# Nanobody substitutions against a Suppressor of fused-like protein

The target is a Suppressor of fused-like domain-containing protein from Pseudomonadota, possibly just one domain of it.

Target sequence: MINSIFKNYLELYGEPTRKAKYKSPDGKVIQIFKWDEDQTDEGVVMYATMGASITLGDKEESCEFFIGLTPDADDIADALAEVALYGNGTTHVPNSGDTVTLSYDLWHGTKARSFMFTDGDEIVPSTKDEHGRQIWFIQLVPLFEEELSYKKEYGEDALWGAFENAEVPYWSSSRSSLFK

Starting nanobody, numbered sequentially rather than by an antibody scheme: QVQLVESGGGLVQAGDSLRLSCAASGRTSSIVLMAWFRQAPGKEREFVAAIRWISGKTYYADSVRGRFTISKDNAKNTVNLRMNSLKSEDTAIYYCAARLSRGFSWEPKERSFKYWGQGTQVTVSS

Here is the predicted structure of the unmutated complex.
């Protein structure tokens, strides 16, 4: 029986081109899926989690995470698995604008160490799992330390306004921080 | 959820101007991008213009750049399209669309918009 999360990904993007499996010390399993640019038809590859919904949320709702990037940055899978296991440091479903900072660079070649959580429902629609919980798919946006500091001081809308005005390519795996 | 209602369509002569409005209601504080699309008879729906809700940054299709202006009024939750120097090729149903997520990129692709109005007809006679 295909679970509802994987079925949702299959209907949107087809079979993933790569999979990675992570197992926590207490036996929780996280899978990270990849779809190529032609499967997304959005000019990005996509990485997504399956298994965050086992560790996060409550009896009413839970979540999974995804990110679009170009070029490929497959070693992001480690950071995605950590976010799937631990959220933003709580078991609650993250709110839009929440952030998490990891102790390492999110992928080779970046200095970004943080993700901002954003509403992803219009990209990957929510679904119900086999237990009747609503599963939300949350888009991750990598942030550099300077961008996180700006967001903390001035708020999420100010950060997005700055990104919009500068046309920051937030999906680029090779981008630099907007702020120095 | 967001509801969108367009207004301002009609029959005009080539060279005329026309102003379309789109009123948004519901979860309007979550809107990040609004756009106009149009569909001429027998053609696929195409992008016309978009505006970022926070910054006000605008985007235009090449076919309308310099002739059309998109603008917003945050207090009224409306977006407007002023169409100048209208041509018969501008004849179409014009749709307002809204997006609440950031999307994979800045590109205002039709499939990234979840919320659509019913459309308003613009007919440009020669």
């Amino acid at each position: 029986m295909i679970n509802s999360i994987f079925k949702n990904y299959l209907e949107l993007y087809g079979e993933p081109t790569r999979k990675a499996k992570y197992k926590s010390p207490d036996g929780k399993v996280i899978q990270i899926f990849k779809w190529d640019e032609d499967q997304t038809d959005e000019g990005v590859v996509m990485y997504a989690t399956m298994g965050a919904s086992i560790t996060l949320g409550d009896k009413e709702e839970s979540c999974e995470f995804f990110i679009g990037l170009t070029p490929d940055a497959d070693d992001i899978a480690d950071a995605l698995a950590e976010v799937a296991l631990y959220g933003n440091g709580t078991t609650h479903v993250p709110n839009s604008g929440d952030t998490v900072t990891l102790s390492y660079d999110l992928w080779h070649g970046t200095k970004a160490r943080s993700f901002m959580f954003t509403d992803g429902d219009e990209i990957v629609p929510s679904t119900k799992d086999e237990h009747g919980r609503q599963i939300w798919f949350i888009q991750l946006v990598p942030l550099f330390e300077e961008e996180l500091s700006y967001k903390k001081e001035y708020g999420e809308d100010a950060l997005w306004g700055a990104f919009e005005n500068a046309e920051v390519p937030y999906w680029s795996s090779s981008r630099s921080s907007l702020f120095k | 959820q967001v509801q969108l209602v367009e207004s301002g369509g009609g029959l005009v002569q080539a060279g005329d101007s026309l102003r379309l409005s789109c009123a948004a209601s519901g979860r309007t504080s979550s809107i990040v991008l609004m756009a106009w699309f149009r569909q001429a008879p027998g053609k696929e729906r195409e992008f016309v213009a978009a505006i970022r809700w926070i910054s006000g940054k605008t985007y235009y299709a090449d076919s309308v750049r310099g002739r059309f202006t998109i603008s917003k009024d945050n207090a009224k939750n409306t977006v407007n399209l002023r169409m100048n120097s209208l041509k018969s090729e501008d004849t179409a149903i014009y749709y307002c669309a809204a997006r609440l997520s950031r999307g994979f990129s800045w590109e205002p692709k039709e499939r990234s918009f979840k919320y659509w109005g019913q459309g308003t007809q613009v007919t440009v006679s020669s």

All structures and binding effects here are model predictions, and experiments might show something different.

## 1. Leu100Glu + Arg102Ser

Does predicted binding go up, go down or stay flat after Leu100Glu + Arg102Ser in the binder's CDR3 loop?

Far down from the starting design, which is the incumbent, or best so far. Originally, Leu100's backbone hydrogen-bonds to target Glu122, while Arg102 packs against target Trp160 and forms a salt bridge with Glu164. The mutant has no reliable pose. Removing a positive charge and adding a negative one plausibly suits this acidic surface poorly.

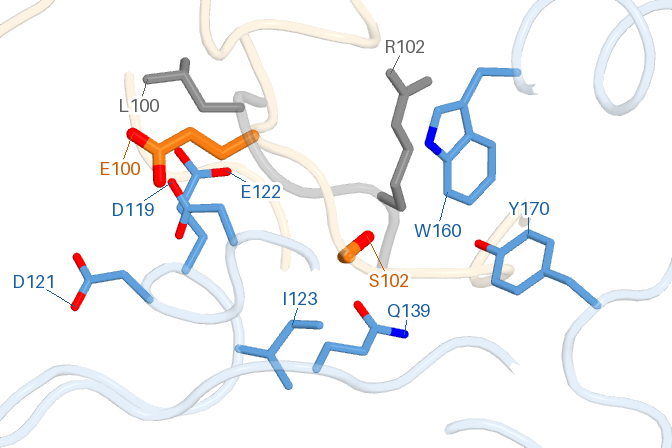
Leu100Glu + Arg102Ser laid onto the starting pose near target Glu122 and Trp160, with old side chains gray, new ones orange and target residues blue. In every panel, a dashed line is a polar contact in that particular model; only those that persist from model to model count as bonds in the text.

## 2. Arg102Tyr + Trp106Tyr

How does Arg102Tyr + Trp106Tyr, both in CDR3, compare with the incumbent?

It is predicted to bind about equally well. Tyr102 still touches target Trp160 and replaces the Glu164 salt bridge with a hydrogen bond. Tyr106 loses tryptophan's contact with target Trp160 but hydrogen-bonds to the backbone of Phe163 as well as Val168. The substitutions could be individually neutral or could cancel.

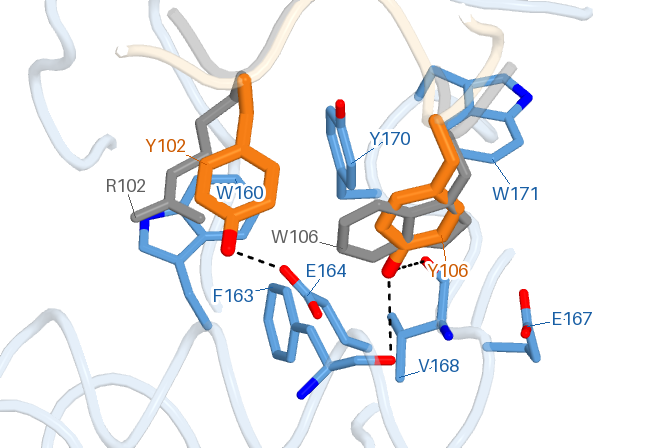
Arg102Tyr + Trp106Tyr beside target Trp160, Phe163, Glu164 and Val168.

## 3. Ile54Tyr

If Ile54Tyr is introduced in CDR2, is binding predicted to drop?

Yes, it is. Ile54 rests against Asp157 on a target helix, whereas tyrosine touches Gly161 instead. The larger ring may fit this spot less well.

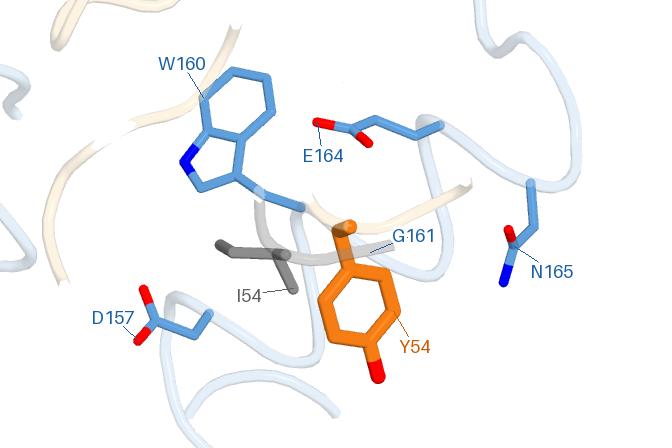
Ile54Tyr near target Asp157 and Gly161.

## 4. Ser101Asn + Arg102Tyr

Would you agree that Ser101Asn + Arg102Tyr in CDR3 makes a better binder?

No, the prediction is about equal. Asn101 keeps serine's backbone hydrogen bond to target Glu122 and adds packing against Asp119 and Glu122. Tyr102 again trades the salt bridge to target Glu164 for a hydrogen bond, and the extra contacts bring no net gain.

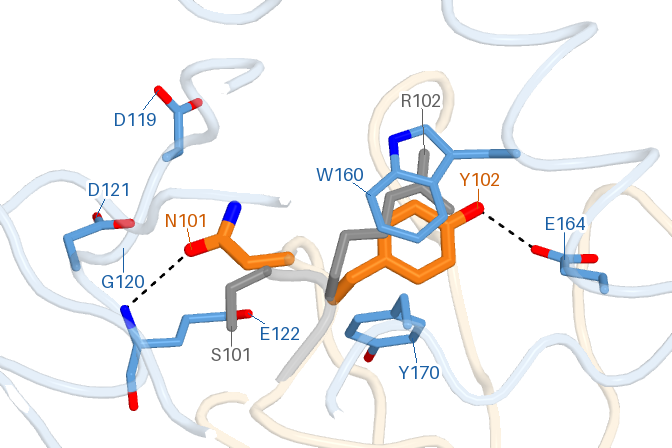
Ser101Asn + Arg102Tyr with target Asp119, Glu122, Trp160 and Glu164.

## 5. Trp106Tyr

Is predicted binding up, down or flat with Trp106Tyr alone?

Up, and this mutant becomes the incumbent. Tyrosine gives up packing against target Trp160 and Phe163 but stays against Glu164, Glu167, Tyr170 and Trp171. It hydrogen-bonds to the target backbone at both Phe163 and Val168, where tryptophan reaches only Val168, which may explain the gain. By comparison, Arg102Tyr seems to offset this benefit in mutant 2.

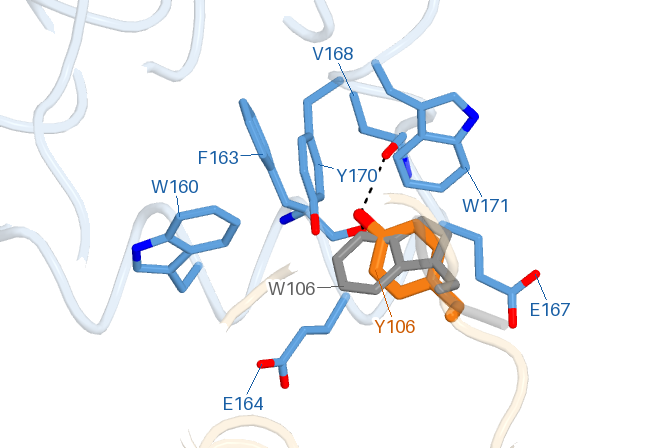
Trp106Tyr among target Phe163, Glu167, Val168 and Trp171.

## 6. Arg52Tyr + Ala98Leu

How does Arg52Tyr in CDR2 plus Ala98Leu in CDR3 measure up to the incumbent?

It is predicted to outperform it, so both substitutions join Tyr106 in the new incumbent. Tyr52 packs against target Glu164, as arginine does. Ala98 only grazes target Glu122, and Leu98 makes no lasting target contact, though the binder's Leu100 now packs against Glu122. These contacts do not clearly explain the gain, and neither substitution can be credited alone.

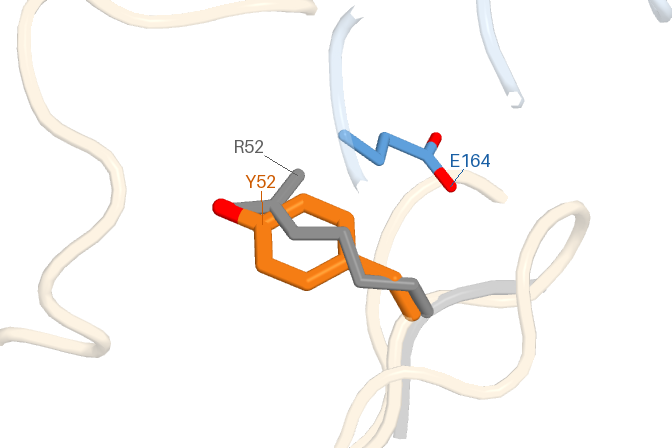
Arg52Tyr beside target Glu164.

## 7. Phe104Leu + Tyr106Phe

Suppose CDR3 takes Phe104Leu + Tyr106Phe. Is binding expected to fall?

Yes, steeply. Phe104 fills a largely hydrophobic patch formed by target Glu42, Val44, Met46, Gly68, Ile123 and Trp171. Leucine picks up other contacts but loses Met46, Gly68 and Trp171. Phe106 still packs broadly, but without a hydroxyl it loses both hydrogen bonds to the target backbone. Either loss could matter.

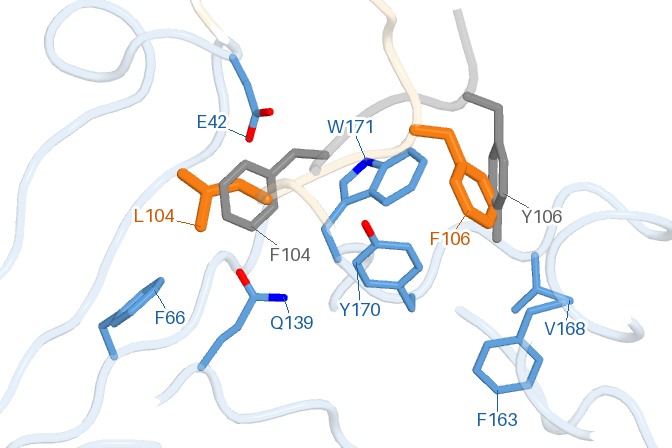
Phe104Leu + Tyr106Phe near target Glu42, Phe66, Phe163, Val168 and Trp171.

## 8. Arg102Asn

Is it fair to say that Arg102Asn improves on the incumbent?

No, it is predicted to bind far worse. Asparagine still touches target Trp160 and gains a backbone hydrogen bond to Gln139, but loses the Glu164 salt bridge and the packing against Tyr170. It is probably too short to reach Glu164, as arginine and tyrosine do.

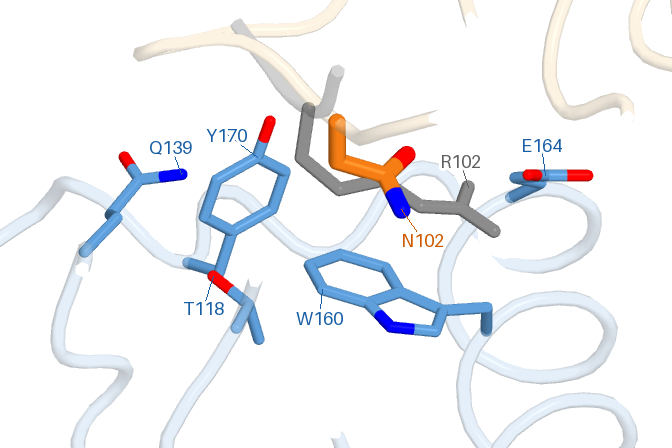
Arg102Asn with target Gln139, Trp160, Glu164 and Tyr170.

## 9. Arg99Lys

Which way does predicted binding move after Arg99Lys in CDR3?

It stays flat, and Arg99 is kept. Both side chains are positively charged and only brush target Glu122, so little changes at the interface.

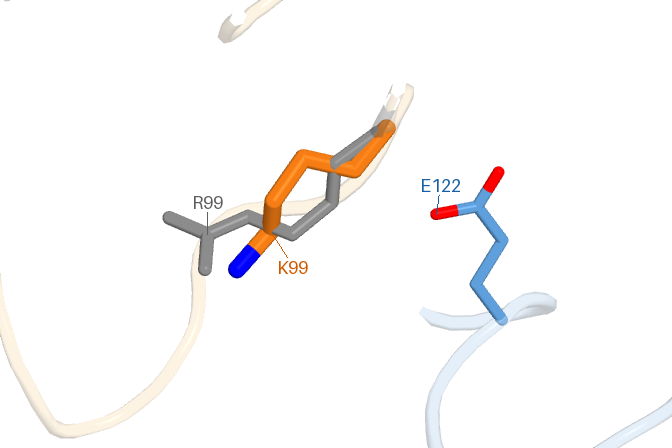
Arg99Lys near target Glu122.

## 10. Tyr106Lys + Tyr115Thr

How does Tyr106Lys + Tyr115Thr in CDR3 fare against the incumbent?

It is predicted to underperform. Lys106 touches only target Glu167 and Trp171, losing tyrosine's backbone hydrogen bonds and forming no salt bridge despite its acidic neighbors. Binder position 115 has little target contact before or after, so 106 is the likelier cause.

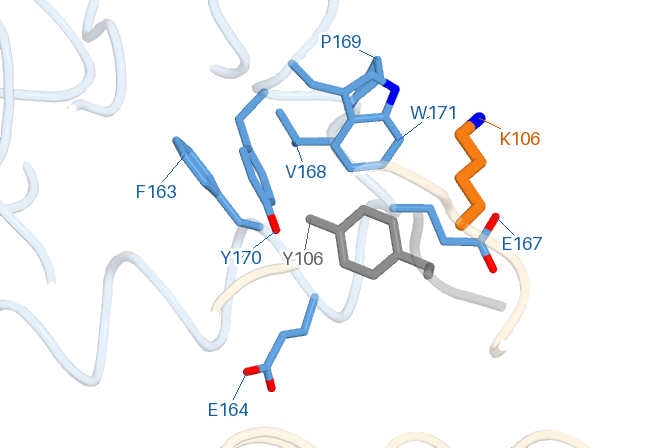
Tyr106Lys near target Phe163, Glu167, Val168 and Trp171.

## 11. Lys114His

With Lys114His in CDR3, is binding predicted to weaken?

No, it is predicted to stay level, and Lys114 remains. Histidine keeps lysine's packing against target Glu122 and adds a hydrogen bond to that residue's backbone. A full positive charge seems unnecessary here.

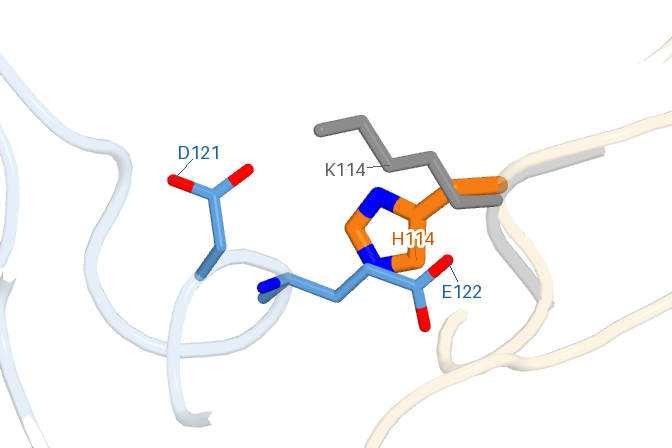
Lys114His beside target Asp121 and Glu122.

## 12. Arg99Tyr + Tyr106Asn

Does the claim that Arg99Tyr + Tyr106Asn beats the incumbent hold?

No, its predicted binding is much worse. Tyr99 loses arginine's faint contact with target Glu122, and the backbone hydrogen bonds from binder Leu100 and Ser101 to Glu122 also disappear. Asn106 touches only target Glu167 and Trp171, apparently too short to reach tyrosine's hydrogen-bond partners. Both substitutions may contribute.

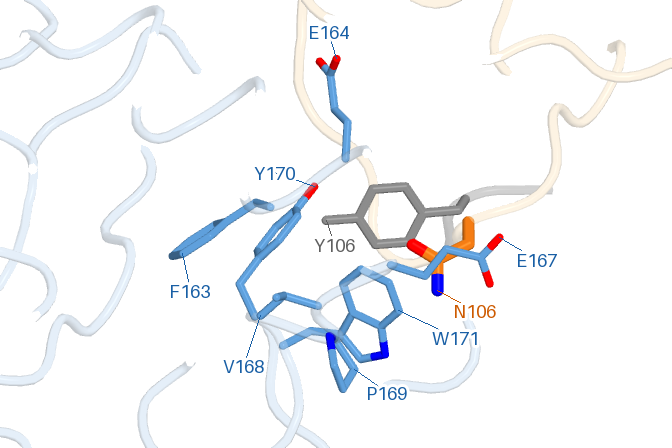
Tyr106Asn with target Phe163, Glu167, Val168 and Trp171.

## 13. Phe104Leu + Lys114Arg

Up, down or flat: what is predicted for Phe104Leu + Lys114Arg?

Sharply down. Arg114 keeps the packing against target Glu122 and adds hydrogen bonds to the backbone of Glu122 and Ile123. Leu104, however, loses target Val44, Met46, Gly68 and Trp171. Leucine here features in two large drops, suggesting that it underfills the patch, although neither mutant isolates it.

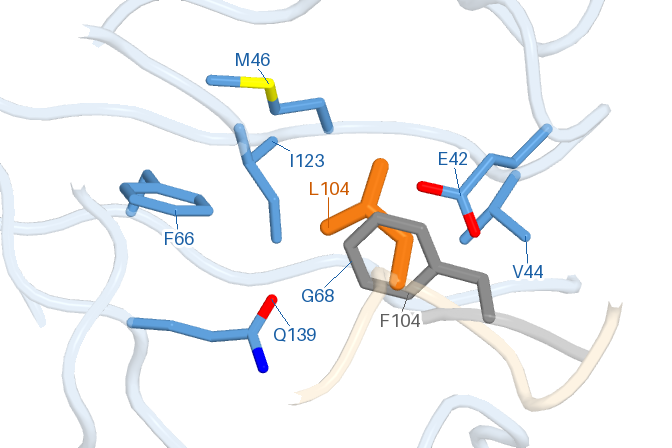
Phe104Leu near target Val44, Met46, Gly68 and Ile123.

## 14. Arg99Ile + Ser105Asn

Where does Arg99Ile + Ser105Asn in CDR3 stand relative to the incumbent?

Far behind it in predicted binding. Ile99, like arginine, scarcely meets target Glu122. Ser105 only grazes target Trp171, whereas Asn105 packs against it and hydrogen-bonds with Glu42 and Tyr170. Meanwhile, binder Leu100 and Ser101 stop packing against target Glu122. The local gains do not explain the drop, which might reflect a disturbed loop.

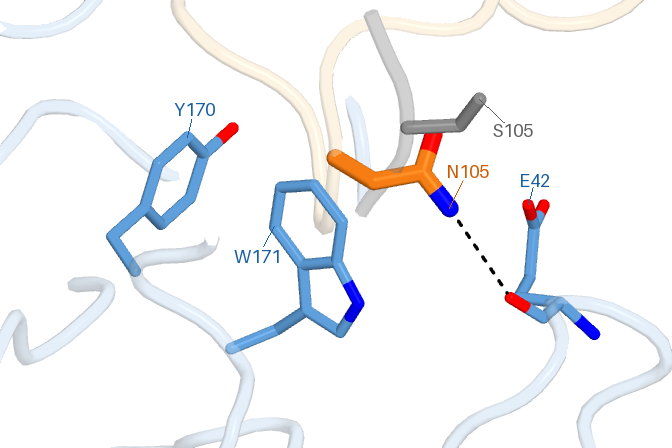
Ser105Asn among target Glu42, Tyr170 and Trp171.

## 15. Tyr59Arg + Arg102Phe

Assuming Tyr59Arg in CDR2 and Arg102Phe in CDR3, is binding expected to decline?

Yes, by a wide margin. Tyr59 packs against and hydrogen-bonds to target Glu167, while Arg59 finds no stable partner. Phe102 touches target Trp160 and Glu164 but can offer Glu164 neither arginine's charge nor tyrosine's hydroxyl. The loss of either polar link could be responsible.

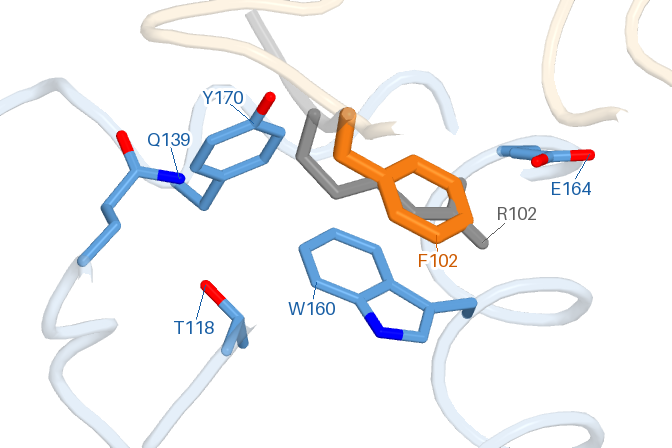
Arg102Phe beside target Trp160, Glu164 and Tyr170.

## 16. Tyr106Ser

Would you agree that Tyr106Ser gives a stronger binder?

No, it is predicted to be far weaker. Serine touches only target Trp171, losing the packing against Glu164, Glu167 and Val168 and both backbone hydrogen bonds. A hydroxyl alone seems insufficient without a ring to fill the space and hold it in position.

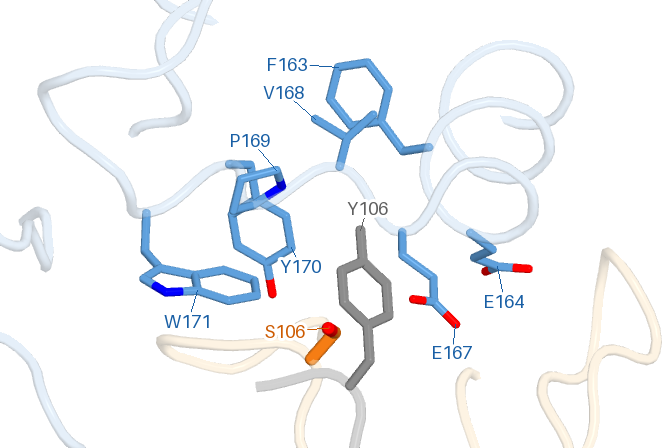
Tyr106Ser near target Glu164, Glu167, Val168 and Trp171.

## 17. Phe104Tyr

Does Phe104Tyr send predicted binding up or down, or leave it flat?

It leaves it flat, so Phe104 stays. Tyrosine preserves most of the ring's packing, loses target Ile123, and adds hydrogen bonds to Gln139 and the backbone of Gly68. Those bonds may merely repay the cost of burying a hydroxyl.

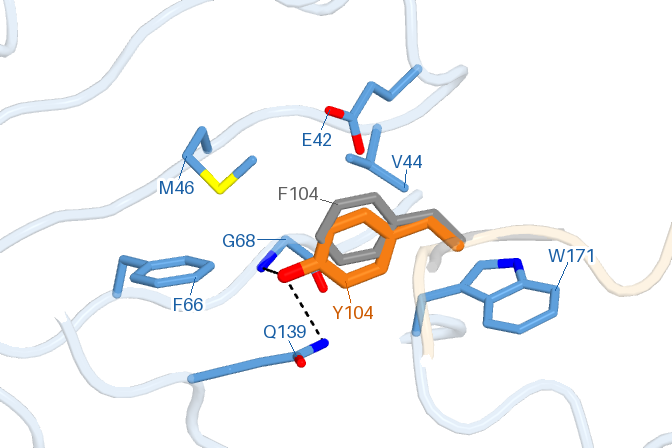
Phe104Tyr among target Val44, Met46, Gly68 and Gln139.

## What does this target want from a binder?

The best design overall is mutant 6, carrying Arg52Tyr + Ala98Leu + Trp106Tyr. It has a confidently modelled interface and is predicted to bind far better than the starting nanobody.

Final sequence: QVQLVESGGGLVQAGDSLRLSCAASGRTSSIVLMAWFRQAPGKEREFVAAIYWISGKTYYADSVRGRFTISKDNAKNTVNLRMNSLKSEDTAIYYCALRLSRGFSYEPKERSFKYWGQGTQVTVSS

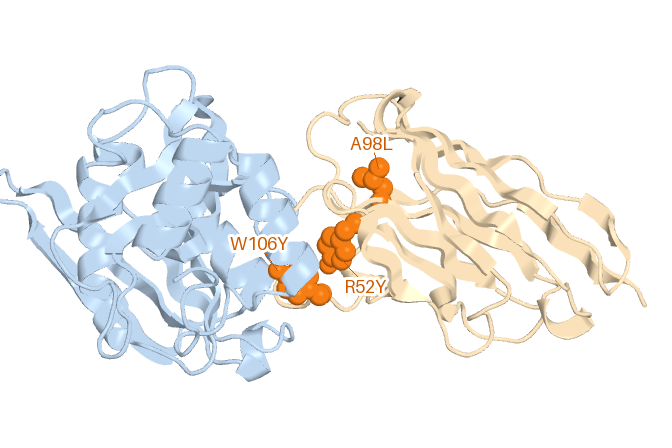
The final complex, with the target pale blue, the binder pale orange and the side chains that differ from the start as orange spheres.

The predictions favor an interface carried by three CDR3 positions. Position 102 suits a long side chain that can bond to target Glu164 while packing against Trp160, with arginine preferred and tyrosine a partial substitute. Position 104 suits an aromatic ring, phenylalanine or tyrosine, over target Val44, Met46 and Gly68. Position 106 suits tyrosine, which combines ring packing with hydrogen bonds to the target backbone at Phe163 and Val168.

Around this core, the favored design keeps binder Leu100 and Ser101 against target Glu122, Ile54 against Asp157, and Tyr59 against Glu167, with Tyr52 and Leu98 retained as a pair. Lysine at binder position 99 and histidine at 114 are tolerated.

The predictions argue against short side chains at binder positions 102 and 106 and against tyrosine at 54. Less certainly, they disfavor leucine at 104, phenylalanine at 102 and loss of the aromatic ring or hydroxyl at 106. Although the target surface is acidic, they give no support to adding positive charge at the expense of a well-placed tyrosine.